The target is the DNA alkylation repair enzyme from Prolixibacter.

Target sequence: MESPEEMIELLRGGFVNFGGSQSGFWHEALHSNAALFNRCLEAAFSDELPTAWRACYLIDNTTEKYPELLEPHIEKFCERLPSLSNSSQKRHFARMLTRCVIPEEWLGTVVNTCFEWLYSQEPAAVKVHCMQIIFHAGKKEPDLLQELKAIIEEQWEMESKGFRSRGGKLLAAIEDQRKMNGNS

Starting binder sequence: KRELSPFQKRRIERIEREKPEYKPIFAELIRAVEGDSVEALEEMLAEYAGDMIVMEFVLDILFDMEEE

Computed backbone of the complex, before any changes:
């Protein structure tokens, strides 16, 4: 069995097919080997491409299957988020944070970053997770939901089908939240 | 027929303006999108594995399609 360092070095080299038969291998290796998981996490937090975004992809998919692996690191993800420069890293960090309870001390930082990315030229695949994070935060801060609604409506015609699919679900959820609050 | 969003088209135009050598590659990408072909997009991941610009664009599209 190769060392964690050797396995992470594979992410630097040629393409690793994360679909198909190799995805199960990586998910189980990361779940069963804490040293490998930690080295992959270090790579995911780095600026060394393509290794960093490939590590992010693996951590995201592995922690979707094994959510307990993400819990100890939530604060580090929140802290790193505003300093990310690569869209593929942004996509997976945001996707992971949609599955987390964001600590109160980090909520402002995370929400501000999500709005910055929504107002930027980030790809739709990043924006949809930002919208989801803001929606979750808006359960406690209703003014966020009004701004989120405005952004989704403003960008609707310029954005992708994926953006409109998630945006439509969130607009409906925002309306349901409003009806519940008004029907108190 | 699927087509790229207006924002995606703007990104392609900006890249092509700065790096005209990408025009044939983005033509291939546009054909894959118009054909609604996940398979063609995945083949581009293999073909362009060493090109961060192409890889990031193809991945963003594939994840967007998954979101649908």
């Amino acid at each position: 069995m190769e060392s964690p360092e050797e396995m992470i070095e594979l992410l630097r080299g040629g393409f690793v097919n994360f679909g198909g038969s190799q995805s199960g291998f990586w998910h189980e290796a990361l779940h069963s080997n804490a040293a490998l998981f930690n080295r992959c996490l270090e790579a995911a937090f780095s600026d060394e491409l393509p290794t960093a975004w490939r590590a992010c992809y693996l951590i995201d998919n592995t922690t979707e299957k094994y959510p307990e692996l993400l819990e100890p690191h939530i604060e580090k993800f929140c802290e790193r988020l505003p300093s990310l420069s690569n869209s593929s890293q942004k996509r997976h960090f945001a996707r992971m944070l949609t599955r987390c309870v964001i600590p109160e001390e980090w909520l402002g930082t995370v929400v501000n970053t999500c709005f910055e990315w929504l107002y930027s030229q980030e790809p739709a695949a990043v924006k949809v997770h930002c919208m989801q994070i803001i929606f979750h935060a808006g359960k406690k801060e209703p003014d966020l939901l009004q701004e989120l609604k405005a952004i989704i409506e403003e960008q609707w015609e310029m954005e992708s089908k994926g953006f409109r699919s998630r945006g439509g679900k969130l607009l409906a959820a925002i309306e349901d939240q409003r009806k519940m609050n008004g029907n108190s | 027929k699927r087509e790229l969003s207006p924002f995606q088209k703007r990104r392609i135009e900006r890249i092509e303006r700065e790096k005209p050598e990408y025009k044939p590659i983005f033509a291939e990408l546009i054909r894959a999108v118009e054909g609604d072909s996940v398979e063609a997009l995945e083949e581009m991941l293999a073909e362009y594995a060493g090109d961060m610009i192409v890889m990031e664009f193809v991945l963003d599209i594939l994840f967007d399609m998954e979101e649908e």

Every structure, contact and binding outcome described here is computed from a modelled interface; none is measured.

The first variant is D60Y, on binder helix 4, and its predicted binding is greatly reduced. In the starting design, D60 forms a salt bridge with target R91 and rests against P123. With tyrosine there, the model no longer settles on a confident placement, so no new contacts can be read. A likely reason is that a bulky, uncharged ring cannot replace a compact acid beside an arginine. D60 stays.

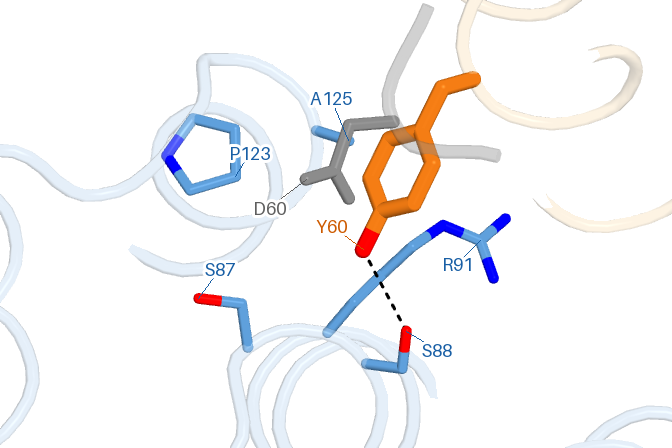
Close-up of D60Y, with the old side chain in gray, the new one in orange and target residues S87, S88, R91, P123 and A125 in blue. The close-ups each come from a single predicted structure, whose polar contacts are dashed; a bond that most other predictions lack is treated as absent in the text.

Next comes E56Q, also on helix 4. This variant is expected to be a weaker binder than the starting design, which remains the best design so far. E56 hydrogen-bonds to target N86, and Q56 still does. Since the two side chains are nearly the same size and the listed bond survives, the lost negative charge is the probable cause.

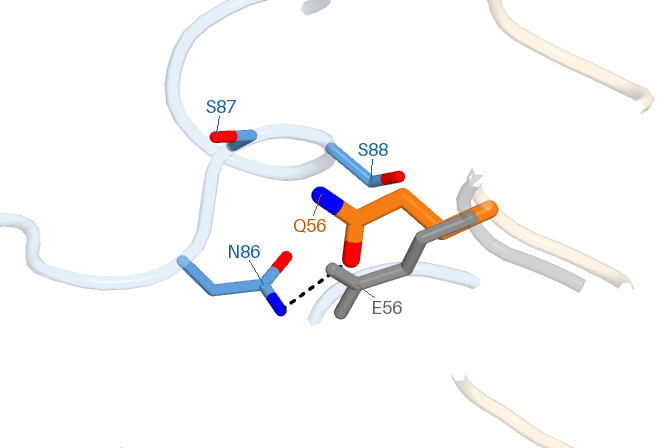
Close-up of E56Q beside target residues N86, S87 and S88.

Q8E changes a helix 1 residue that has no steady contact with the target. Predicted binding is improved, and E8 is carried forward. The new side chain itself only grazes target S160. The larger differences lie elsewhere: E56 gains hydrogen bonds to W53 and S88 and now rests against W53, while A49 loses its contact with F15. The negative charge may suit this stretch of the target, where K161 follows S160, but the contacts do not prove it.

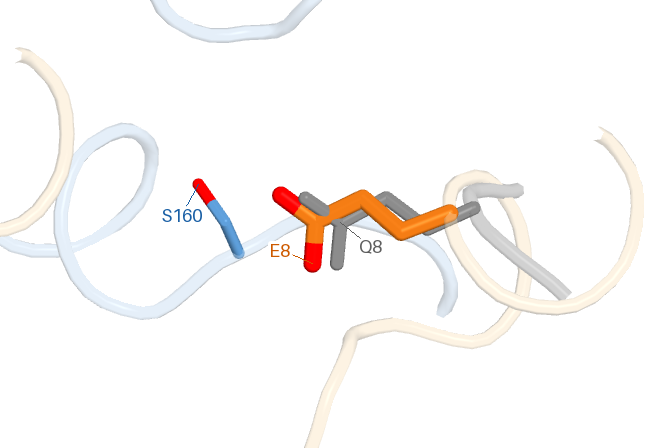
Close-up of Q8E beside target residue S160.

On helix 4, the replacement F63V is expected to hurt badly. F63 lies across target Y57, R91, H92 and R95; V63 touches only A125. The hydrogen bond between E56 and S88 disappears as well. Valine is smaller and has no aromatic ring, so it probably leaves much of this surface uncovered. The best design so far keeps F63.

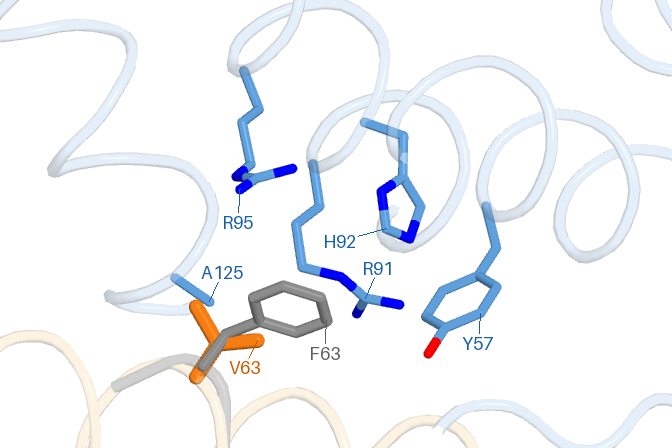
Close-up of F63V with target residues Y57, R91, H92, R95 and A125.

E66L, near the end of the same helix, leaves predicted binding essentially unchanged, and E66 is retained. The glutamate makes a salt bridge with target R95, whereas the leucine has no steady contact, and D60 also loses its contact with A125. The model seems to gain little from that salt bridge, perhaps because a charge pair at the edge of an interface can be worth little overall.

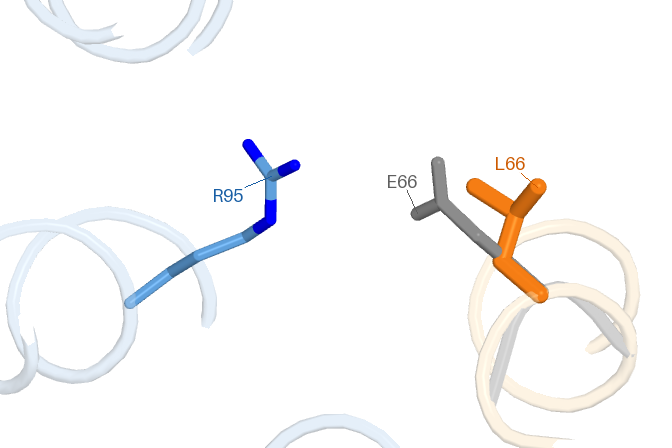
Close-up of E66L beside target residue R95.

R11W, on helix 1, is predicted to destabilize the complex strongly. R11 makes only light contact with target P123, so there is little to lose in the old side chain. The variant has no confidently modelled placement, which suggests that the trouble is the bulk of tryptophan rather than a missing arginine contact. R11 remains.

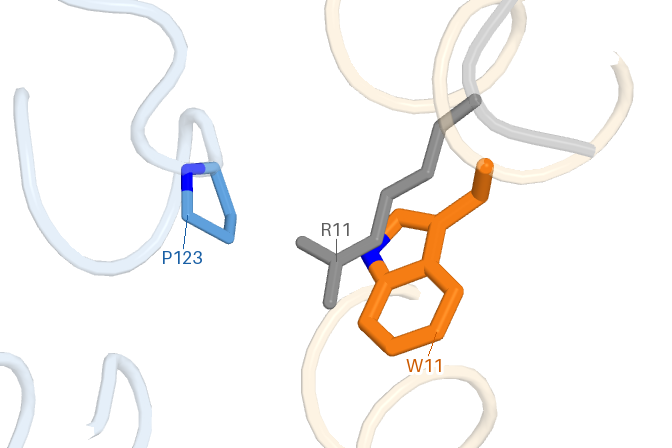
Close-up of R11W, with the variant laid onto the earlier design's pose, near target residue P123.

Four replacements arrive together in P6I/F7Y/D64H/E67Q, two on helix 1 and two on helix 4. Predicted binding falls sharply, and none is kept. Before the change, P6 and F7 rest against target M158, and F7 also pairs with it backbone to backbone. D64 hydrogen-bonds to S160 and to the backbone of G162, while E67 forms a salt bridge with R166 and lies against V128 and G162. The variant is not placed with confidence. Removing two acids next to a basic patch may contribute, but the four effects cannot be separated.

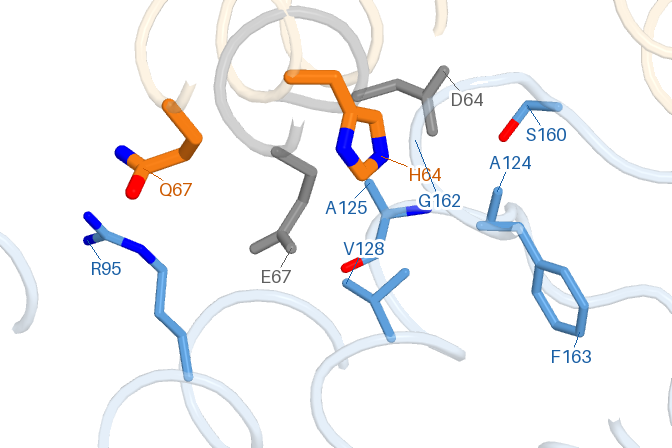
Close-up of D64H and E67Q, with the variant laid onto the earlier design's pose, near target residues R95, A124, A125, V128, S160, G162 and F163.

The next variant, F7N/G50N/M52D/F63Y, is expected to be a stronger binder, and all four replacements are carried forward. N7 keeps the backbone pairing with target M158 and adds side-chain hydrogen bonds to the M158 backbone and to E159. N50, in a loop, lightly meets G13 and G14. At the start of helix 4, M52 rests only against P50, whereas D52 also reaches W53, hydrogen-bonds to it and forms a salt bridge with R54. Y63 touches R91 and A125 but gives up Y57, H92 and R95. Around F15, L45, L59 and the backbone of A49 gain contacts. The new charge pairing at D52 is a plausible source of the gain, though no variant isolates it.

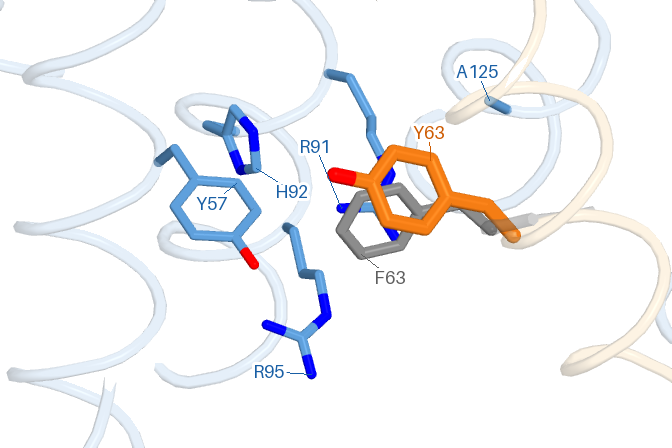
Close-up of F63Y with target residues Y57, R91, H92, R95 and A125.

R14Q/D52P/Y63H/E67I is predicted to bind far more weakly than this new best design so far, which stands. Q14 loses R14's hydrogen bond to target Q121, and P52 loses every steady contact that D52 had. H63 still covers R91 and A125 and even gains a hydrogen bond to H129. I67 keeps its contact with V128 and G162 but not the salt bridge with R166. Giving up two acid-arginine pairs at once probably costs more than one new hydrogen bond returns, although the share of each replacement is unknown.

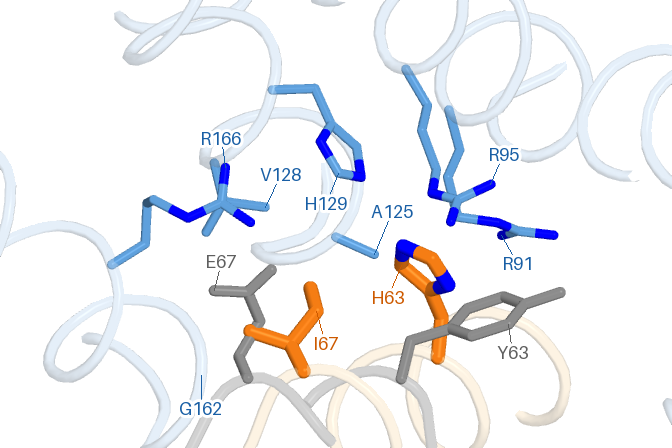
Close-up of Y63H and E67I with target residues R91, R95, A125, V128, H129, G162 and R166.

E8K swaps the acid at position 8 for a base, and predicted binding is reduced. The lysine is not carried forward. E8's light touch on target S160 is gone, R14 loses its hydrogen bond to Q121, and D52 and E56 lose contacts with P50 and W53 respectively; E67 gains one with R166. A positive charge near K161 is a reasonable suspect, in keeping with the earlier result for Q8E.

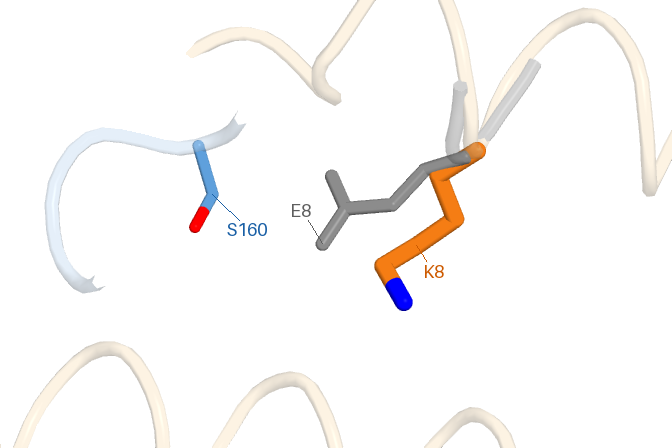
Close-up of E8K beside target residue S160.

In E8K/R11P/D64S/E67K, the same lysine returns with three other replacements. The combination is expected to hurt severely, and the best design so far is unchanged. D64's hydrogen bonds to S160 and the G162 backbone, and E67's salt bridge with R166, are no longer confidently modelled, nor is anything in their place. K67 would set like charge against R166, which may be part of the problem. E8K alone is predicted to cost less than this, but the remainder cannot be divided among the other three.

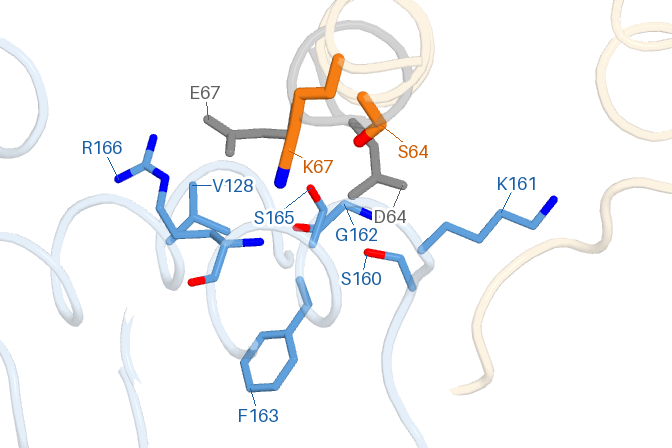
Close-up of D64S and E67K, with the variant laid onto the earlier design's pose, near target residues V128, S160, K161, G162, F163, S165 and R166.

L59I, in the middle of helix 4, is about as good as the best design so far by prediction, so L59 stays. Leucine rests against target F15 and W53; isoleucine keeps W53, leaves F15 and picks up Y57 and R91. The two side chains are similar in size and equally greasy, which fits the even result.

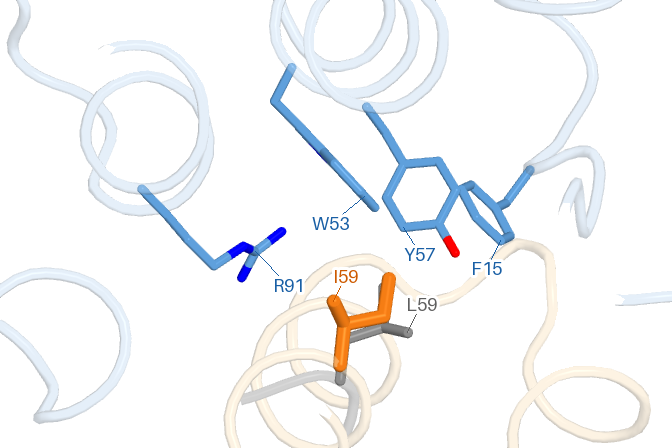
Close-up of L59I with target residues F15, W53, Y57 and R91.

With P6M/R14L/D60F/E68Q, predicted binding is reduced, and nothing is carried forward. M6 still rests against target M158 and adds a backbone pairing with it, and Q68 still covers K161. L14 has no steady contact, although R10 takes up the hydrogen bond to Q121. F60 touches more residues than D60 does, adding S87, S88 and R91 to P123 and A125. Meanwhile, N7 loses its side-chain hold on the M158 backbone, and E56 leaves W53. More contact at position 60 does not rescue the group; lost acidity near R91 may matter, but that is not isolated here.

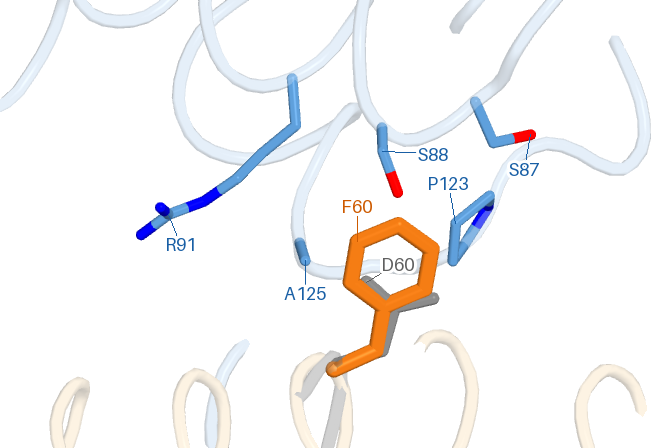
Close-up of D60F with target residues S87, S88, R91, P123 and A125.

N7L/G35A/D52E/M55V comes out level with the best design so far, which is retained. L7 keeps the backbone pairing with target M158 but loses the side-chain hydrogen bonds of N7. Neither G35 nor A35 has a steady target contact. E52 reproduces all of D52's contacts, including the salt bridge with R54, as expected of another acid. V55 keeps F15 and adds W53. The hydrogen bond from R14 to Q121 is lost, without a visible penalty overall.

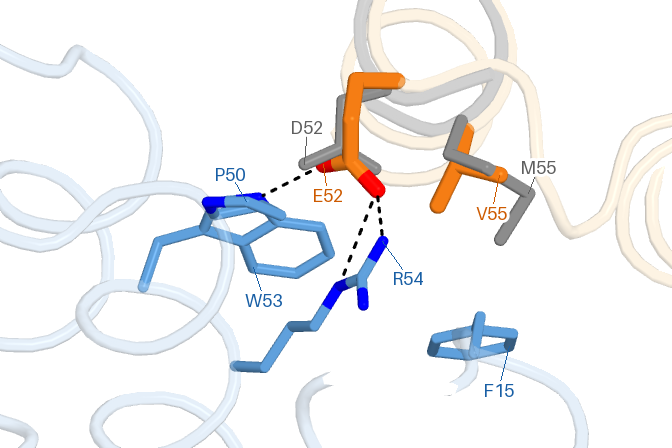
Close-up of D52E and M55V with target residues F15, P50, W53 and R54.

E68G, in the loop at the binder's end, leaves predicted binding unchanged within the model's resolution, and E68 is kept. The glutamate side chain rests against target K161; glycine has no side chain to do so, but its backbone hydrogen-bonds to K161 instead. That exchange may explain the balance.

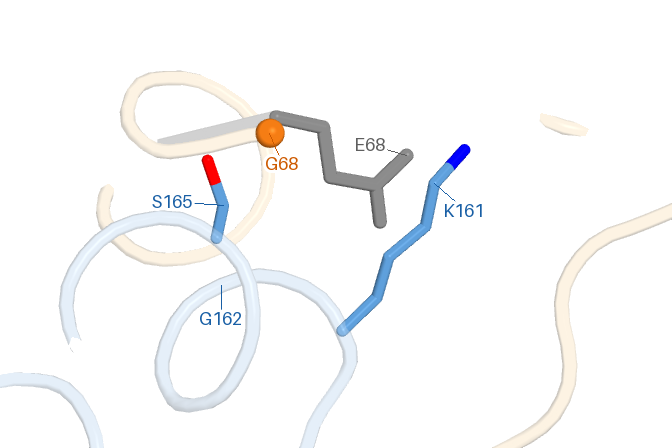
Close-up of E68G with target residues K161, G162 and S165.

The overall best is therefore the starting design with Q8E, F7N, G50N, M52D and F63Y. It is predicted to be a much stronger binder than the start.

Final binder sequence: KRELSPNEKRRIERIEREKPEYKPIFAELIRAVEGDSVEALEEMLAEYANDDIVMEFVLDILYDMEEE

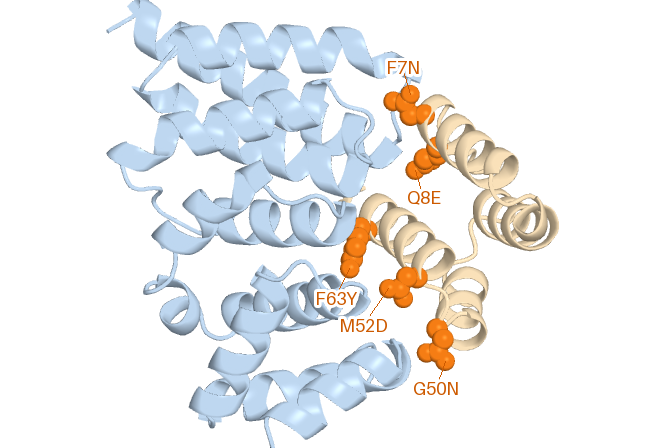
The whole final complex, with the target in pale blue, the binder in pale orange and the side chains that differ from the start as orange spheres.

What this target wants, according to the predictions, is a helix 4 that pairs acids with its basic residues and lays greasy or aromatic side chains between them. Position 52 favors an acid facing R54 and W53: aspartate and glutamate both keep those contacts, while proline loses them in a group that fares badly. Position 56 favors glutamate, since glutamine alone is weaker. Position 60 favors a compact aspartate; tyrosine alone is strongly disfavored, and phenylalanine appears only in a weaker group. Position 63 needs a broad aromatic side chain such as phenylalanine or tyrosine, not valine. Histidine there is unresolved. D64 and E67 are best left alone around S160, G162 and R166, although they change only within losing groups. At position 59, leucine and isoleucine serve equally well against W53.

On helix 1, the backbone pairing of residue 7 with M158 is worth preserving; asparagine and leucine both allow it. Position 8 favors glutamate over glutamine and lysine. Tryptophan at position 11 is best avoided. Positions 66 and 68 look forgiving, which makes them better places to vary the sequence than the acidic and aromatic core of helix 4.